The target is a putative tail fiber assembly protein.

Target sequence: MKKYQDIKNFRLIDAPVNRGKTQSEINIGAFFLESEDGQDWYECQSLFSDDTAKIMYDHEGVIWGVVNKPVPQRGNTYAVSMLWPVNMSVAEIAAADCPDDCRGDGMWLYQDGKVAQRVHSPEELRKKAEAEKVRRLAEG

Starting nanobody, numbered sequentially along the chain: EVQLVESGGGLVQAGGSLRLFCAASGFTVSDYLMAWLRQAPGKRREWVALIFIGGGTQYADSVKDRFTISRDNAKNTVSLQMNSLKPEDTAIYFCARLDDNMFGLWGQGTQVTVSS

Co-folded model of the target and the binder:
């Protein structure tokens, strides 16, 4: 029986948690993360549901990564493997509870299963609007 | 044939700027998590910057506010703008694509050398 995960505070480590490196990991120079409660990033991914939205957030709750749409390259799942939570936490919520326009752009907060738009100063909003304009022009 | 080719490296003085380019063929860059990695002589490879499928970005603390990753979907490229360069930024820089939780595809790299 799966429960919704909220795995906190991954950090970069030199070797996998409680196992040796595989030859493939050595050959490619793989990176490893360990959560605050000692879980290996690669192994704990199986705890997440395939059909929930995935939220990567920092210690202030600011969202920097979101998987809120099926990923075709991952069998149309909401694949948590698309996130890289260095110095961040990863949670899952029902897909319906994640706003469609939620992005990892610093404008969104996660707290206790809820996603809300961040309150920003006028200067932060001006910077964000300029960055969005540049991104839209670059993406055509 | 799936391929990544980096360019734009060179010699630059500390405090200077450089822009790296990564040309992808055989796949669409906006369909994957793309990254810049670097490796200095005698050191382990480290990640530098990431751009997620949705366009969000993440940076290593050592380059935050100095480096900017971006992508150009029309040219199918990923770029790294590097400002306020320091001698410790000297490394071979690699463009990489995230495959199945690991950076399994990367190019040959481009050398960046920052002189003091």
């Amino acid at each position: 029986m799966k429960k919704y995960q909220d795995i906190k505070n991954f950090r970069l480590i030199d070797a996998p948690v409680n196992r040796g490196k595989t030859q493939s990991e050595i050959n490619i120079g793989a990176f490893f993360l360990e959560s605050e409660d000692g879980q290996d990033w690669y192994e704990c991914q199986s705890l997440f549901s395939d059909d929930t939205a995935k939220i990567m957030y920092d210690h202030e709750g600011v969202i920097w990564g979101v998987v809120n749409k099926p990923v075709p390259q991952r069998g149309n799942t909401y694949a948590v493997s698309m996130l890289w939570p260095v110095n961040m936490s990863v949670a899952e919520i029902a897909a319906a509870d994640c706003p469609d326009d939620c992005r990892g752009d610093g404008m969104w907060l996660y707290q206790d299963g809820k996603v809300a738009q961040r309150v920003h100063s006028p200067e932060e909003l001006r910077k964000k609007a300029e960055a969005e304009k540049v991104r839209r022009l670059a993406e055509g | 044939e799936v391929q990544l080719v980096e360019s734009g490296g060179g010699l630059v003085q500390a405090g200077g700027s450089l822009r790296l380019f990564c040309a992808a063929s055989g796949f669409t860059v906006s369909d994957y998590l793309m990254a810049w990695l670097r490796q200095a002589p005698g050191k382990r490879r480290e990640w530098v910057a990431l751009i997620f499928i949705g366009g969000g970005t993440q940076y290593a603390d050592s380059v935050k506010d100095r480096f900017t990753i971006s992508r150009d979907n029309a040219k199918n490229t990923v770029s790294l703008q590097m400002n306020s360069l320091k001698p410790e930024d000297t490394a071979i820089y690699f463009c990489a694509r995230l495959d199945d939780n690991m950076f399994g595809l990367w190019g040959q790299g481009t050398q960046v050398t920052v002189s003091s």

Every structure and outcome here reflects how a prediction model sees the interface; none was measured in a lab.

## Design 1

L33->I + T57->D performs on a par with the starting baseline in silico and is not kept. In CDR1, isoleucine preserves leucine's packing against target M82 and adds target L83. CDR2 position 57 only grazes target W64 with either side chain, which may be why a charge is tolerated there.

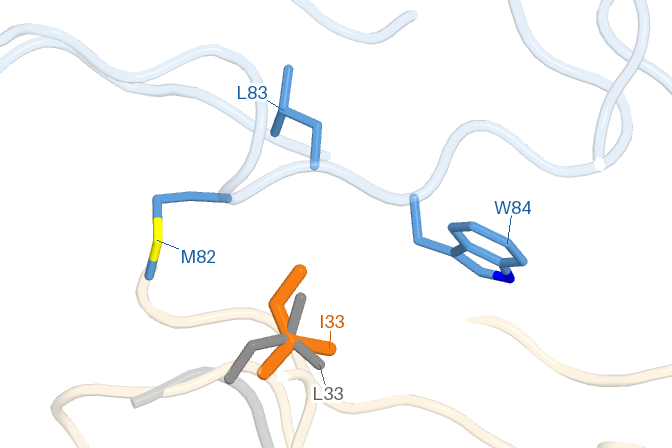
L33->I beside target M82, L83 and W84, with the old side chain gray, the new one orange and target residues blue. In every panel, a dashed line is a polar contact in that particular model; the description keeps to bonds found in a majority of the models.

## Design 2

G54->V + L98->D underperforms the baseline badly in silico. In the baseline, G54 in CDR2 brushes target R103, and L98 in CDR3 lightly touches target R74, S81 and M82. The variant cannot be placed reliably on the target, and these faint contacts do not explain so large a drop.

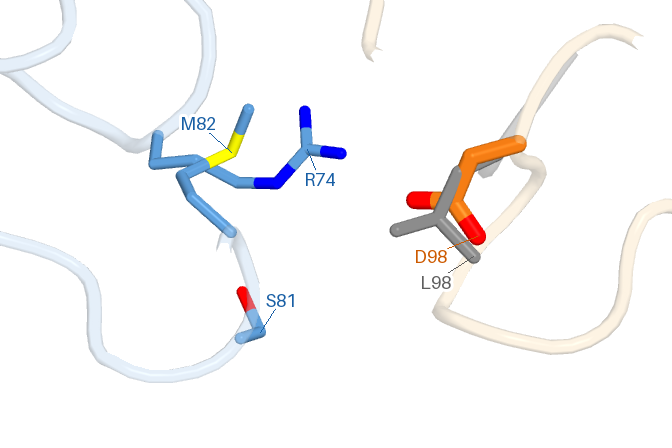
L98->D near target R74, S81 and M82.

## Design 3

With Y32->L + L33->K, the nanobody greatly underperforms in silico. These CDR1 residues originally rest against target Q73 and M82, respectively, and no dependable pose emerges after the change. A charge may be unwelcome beside the methionine, though losing the tyrosine ring could also matter.

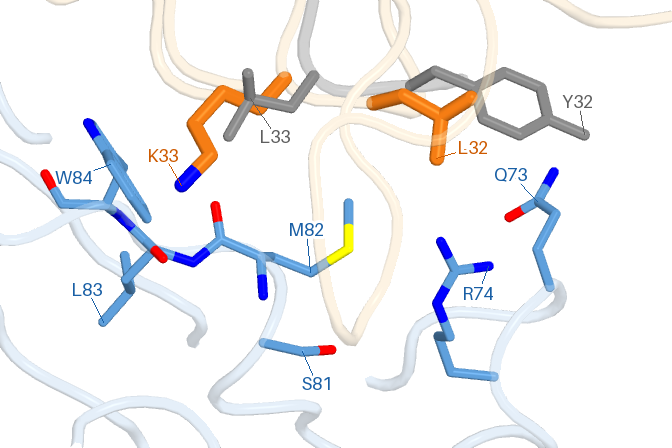
Y32->L + L33->K with target Q73, M82 and their neighbors.

## Design 4

L33->D + I53->E underperforms the baseline in silico. Two hydrophobic side chains that meet target M82, from CDR1 and CDR2, become acids, and the pose turns uncertain. Carboxylates are costly to strip of water, and a methionine probably offers little in return.

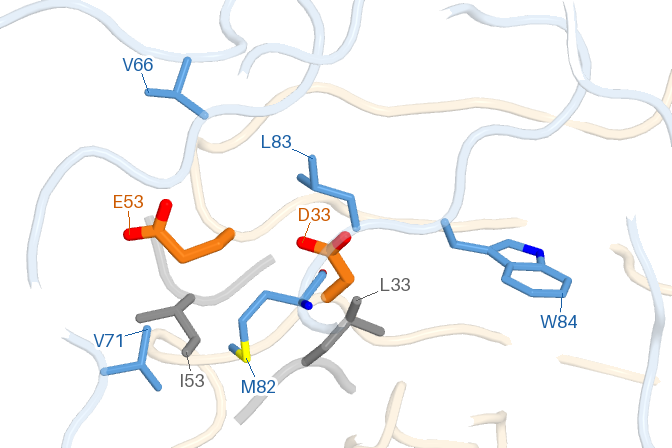
L33->D + I53->E around target M82, with V66, V71, L83 and W84.

## Design 5

L33->N + G104->A outperforms the baseline in silico, and both substitutions carry forward. N33 gives up leucine's packing on target M82, only skimming it and target S81. In CDR3, A104 just reaches target I28, where glycine had no stable contact, and framework W47 gains packing against target F31. These modest changes do not reveal which substitution helps.

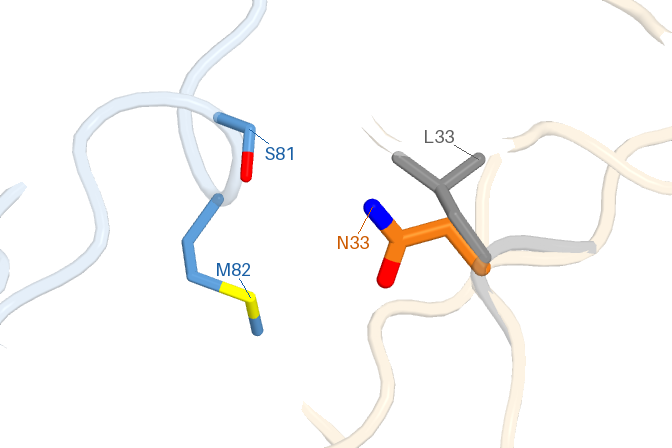
L33->N by target S81 and M82, with the old binder superposed on the new pose.

## Design 6

F52->W + L98->K outperforms in silico and becomes the baseline. In CDR2, F52 lies against target M82, L83 and W84, whereas the larger indole spans target G65 and L83. L98 has no persistent contact, but K98 hydrogen-bonds to the backbone of target S81. Binder A104 also settles onto target I28. Lysine's long arm and terminal donor plausibly suit a backbone carbonyl, although either substitution could drive the gain.

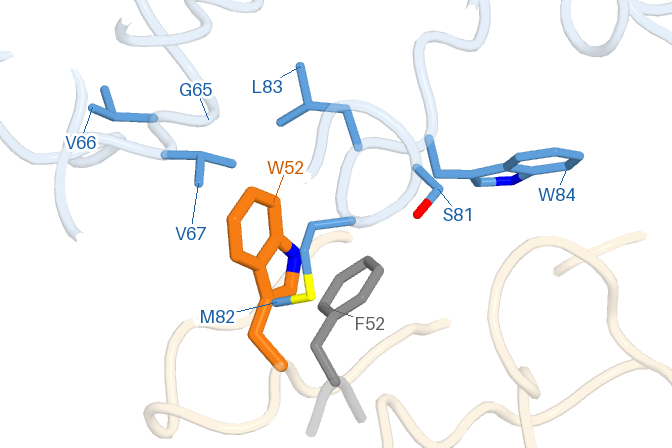
F52->W among target G65 to V67 and S81 to W84.

## Design 7

In silico, Y32->D + N101->T underperforms. D32 loses tyrosine's glancing contact with target R74. In CDR3, T101 stays against target Y42 and adds a backbone hydrogen bond to it, but gives up asparagine's packing on target S81 and hydrogen bond to target Q45. Binder M102 and A104 lose their packing on target Y42 and I28, respectively, suggesting a less well seated loop.

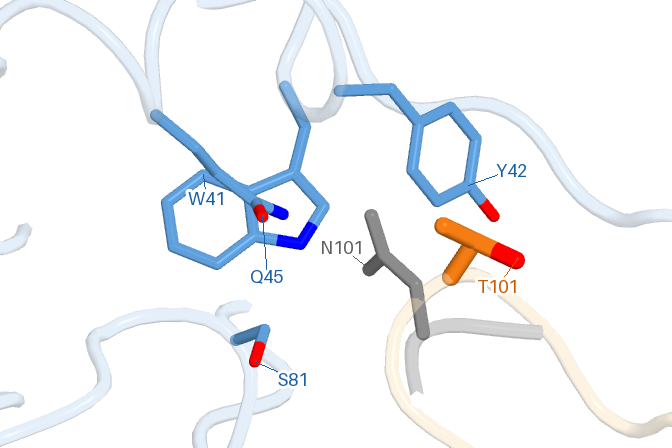
N101->T with target W41, Y42, Q45 and S81.

## Design 8

S30->G + W52->Y roughly matches the baseline in silico, so S30 and W52 stay. CDR1 loses only a light touch on target Q73. Tyrosine trades the indole's packing on target G65 and L83 for a hydrogen bond to the backbone of target W84, possibly an even exchange.

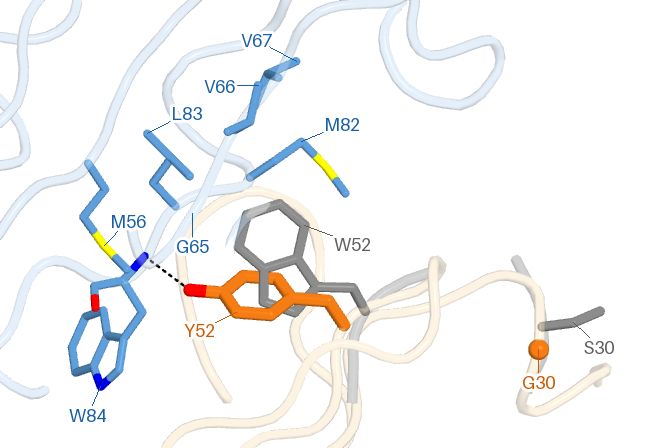
S30->G + W52->Y, with target residues including G65, L83 and W84.

## Design 9

Y32->Q + A104->N underperforms by a wide margin in silico. Neither new side chain holds a contact, so Y32's brush with target R74 and A104's packing on target I28 disappear. Binder N101 gains a backbone hydrogen bond to target Y42 but stops packing on target S81, and binder M102 comes off target Y42. A polar amide may be a poor partner for the target's aliphatic I28.

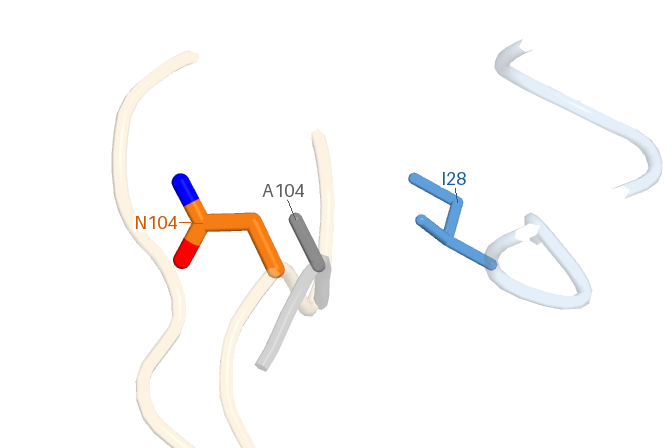
A104->N next to target I28.

## Design 10

K98->I + A104->N heavily underperforms the baseline in silico. Isoleucine cannot donate lysine's hydrogen bond to the target S81 backbone, and N104 hardly reaches target I28. The pose shifts, and framework R45 loses its packing on target G29. Two large drops now share N104, which casts suspicion on it without isolating it.

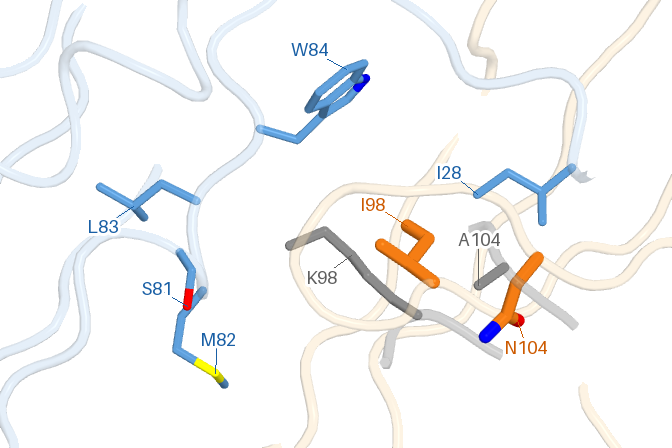
K98->I + A104->N with target I28 and S81 to W84.

## Design 11

G56->H + N101->D outperforms the baseline in silico and replaces it. Where glycine made no lasting contact, H56 in CDR2 hydrogen-bonds to the backbone of target W64 and leans on target G104. D101 keeps the packing against target Y42 and S81 but loses the hydrogen bond to target Q45. Binder W52 also picks up target V66 and M82. The broader CDR2 footprint is a likely explanation, though the two effects cannot be separated.

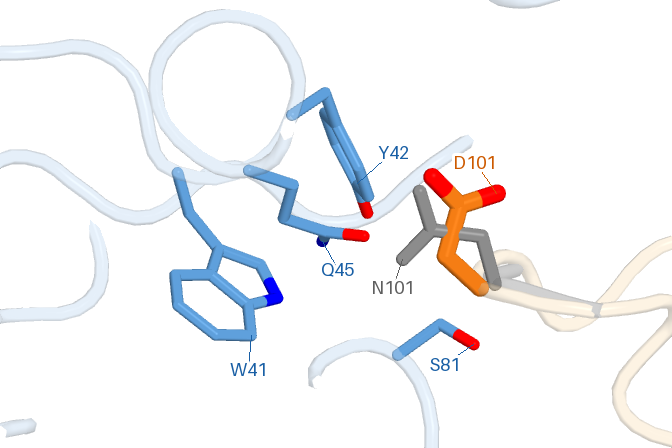
N101->D beside target W41, Y42, Q45 and S81.

## Design 12

H56->M + A104->L strongly underperforms in silico. The new methionine lies against target W64 without histidine's hydrogen bond or its contact with target G104. Leucine, though larger than alanine, touches target I28 less, perhaps because it fits the space poorly. Binder W52 and K98 gain some packing, but CDR1 loses contacts with target Q73 and M82.

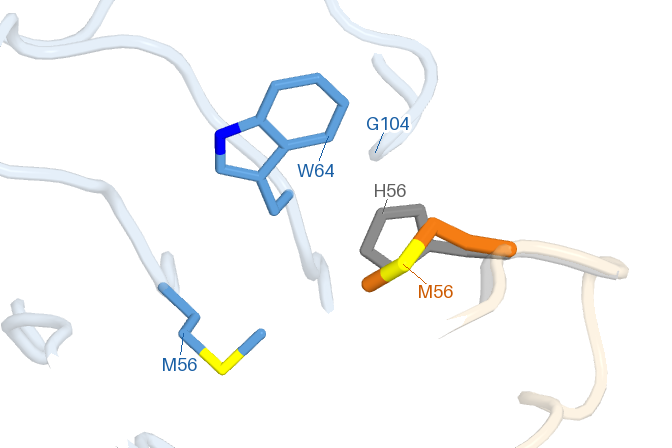
Binder H56->M near target M56, W64 and G104, with the old binder overlaid on the new pose.

## Design 13

Carrying W52->F + H56->K, the design underperforms severely in silico. Phenylalanine keeps target M82 and L83 but no longer covers the target strand from G65 to V67. K56 merely skims that region and lacks the bond to the target W64 backbone. Binder K98 gains packing on target W84, while CDR1 loses hydrogen bonds to target Q73 and M82. As in the previous design, CDR1 may depend on a well seated CDR2.

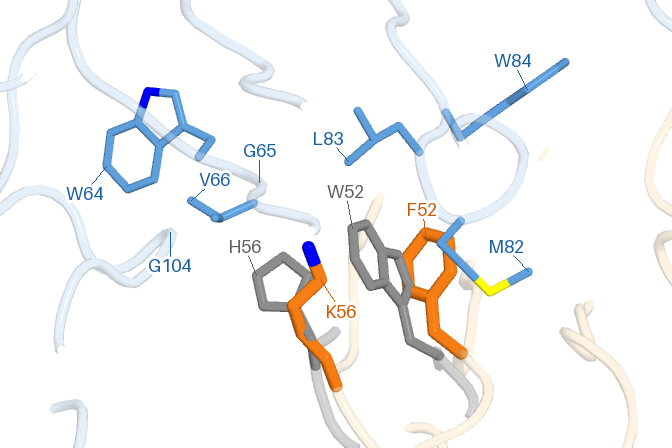
W52->F + H56->K with target W64 to V66, M82 to W84 and G104.

## Design 14

K98->R + F103->L sharply underperforms in silico. In the baseline, K98 bonds to the backbone of target S81 and L83, and F103, also in CDR3, meets target F31 and W84. The variant has no trustworthy pose. Arginine keeps the charge but may be too bulky for lysine's site, and leucine may fill the aromatic patch less well.

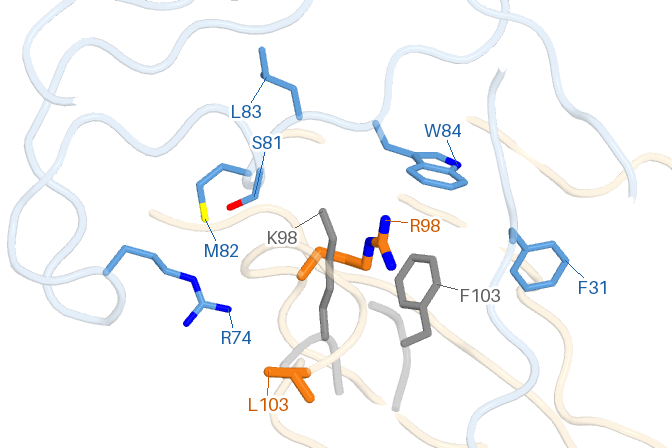
K98->R + F103->L with target F31, R74 and S81 to W84.

## Design 15

In silico, D31->H + D101->G underperforms by a long way. In CDR1, aspartate's packing and hydrogen bond with target Q73 dwindle to a faint touch. G101 makes a backbone hydrogen bond to target Y42 but has no side chain to lay against it or target S81. Binder K98 gains target W84, yet binder N33 and W52 lose packing on target M82, as does binder I53 on target Q73.

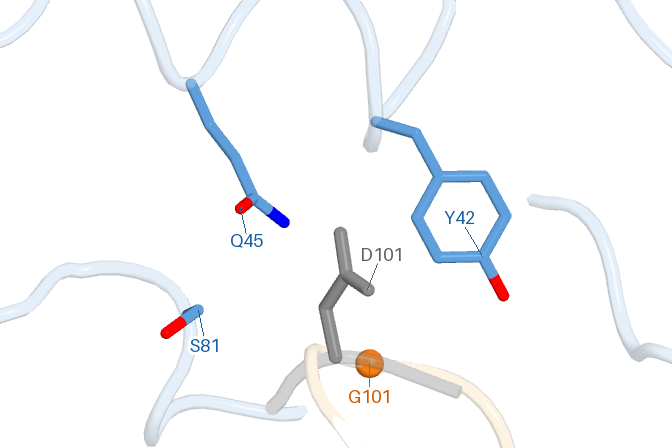
D101->G by target Y42, Q45 and S81.

## Design 16

N33->H + Q58->K greatly underperforms the baseline in silico. Both original amides hydrogen-bond to target backbone: N33 at M82, against which it also packs, and Q58 in CDR2 at W84. The variant's placement is uncertain, so I can only infer that a ring and a longer, charged chain may not reproduce that geometry.

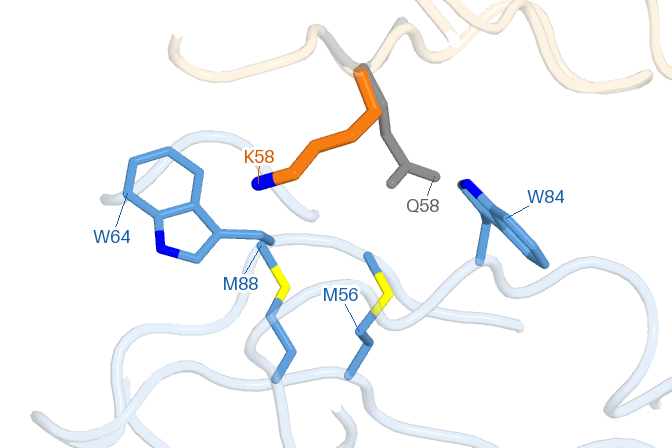
Q58->K near target M56, W64, W84 and M88, with the variant superposed on the earlier pose.

## Design 17

N33->V + L50->A underperforms badly in silico. No convincing pose is found. Valine's side chain cannot replace asparagine's hydrogen bond to the target M82 backbone, and alanine removes most of the CDR2 side chain that covers target W84. Either loss could account for the drop.

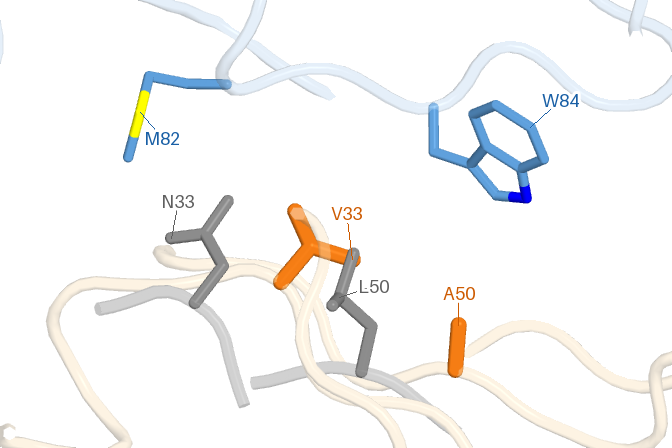
N33->V + L50->A with target M82 and W84.

## Design 18

With D31->S + D100->Q, the design heavily underperforms in silico. Serine scarcely reaches target Q73, aspartate's hydrogen-bond partner. In CDR3, neutral Q100 keeps only slight contact where D100 forms a salt bridge with target R74 and a hydrogen bond with target S81. At least one of these carboxylates appears important.

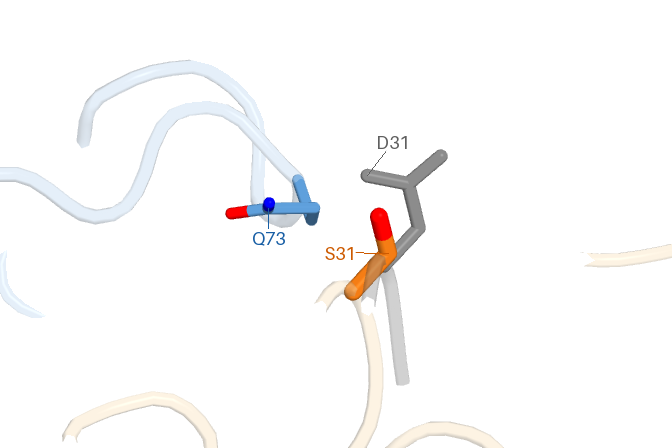
D31->S beside target Q73.

## The resulting nanobody

The best overall is design 11, which far outperforms the start in silico and has a confidently predicted interface. It carries L33->N + F52->W + G56->H + L98->K + N101->D + G104->A.

Final sequence: EVQLVESGGGLVQAGGSLRLFCAASGFTVSDYNMAWLRQAPGKRREWVALIWIGGHTQYADSVKDRFTISRDNAKNTVSLQMNSLKPEDTAIYFCARKDDDMFALWGQGTQVTVSS

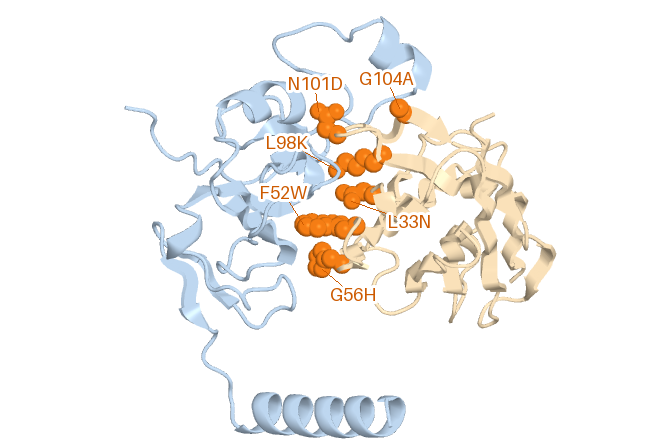
The whole final complex, with the target pale blue, the binder pale orange and side chains that differ from the start as orange spheres.

## What this target wants

The predictions favor a binder that both covers the side chains of target S81 to W84 and hydrogen-bonds to their backbone. Binder N33, Q58 and K98 supply those bonds, while L50, W52, I53 and F103 provide hydrophobic packing. Position 52 suits a large aromatic, with tyrosine a plausible alternative, and H56 extends the backbone bonding to target W64.

Around this center, the models favor short acidic side chains on the binder: D31 for target Q73, D100 for target R74, and D101 against target Y42 and S81. A small, nonpolar A104 joins binder M102 and W106 on target I28. Framework L37, R45 and W47 cover target F31, and framework R44 pairs with target D14, though these framework positions are untested.

The predictions disfavor designs with a charge at binder position 33, asparagine or leucine at 104, or replacements for H56 or K98, even arginine for the lysine. Because substitutions always come in pairs, each single-position preference remains an inference.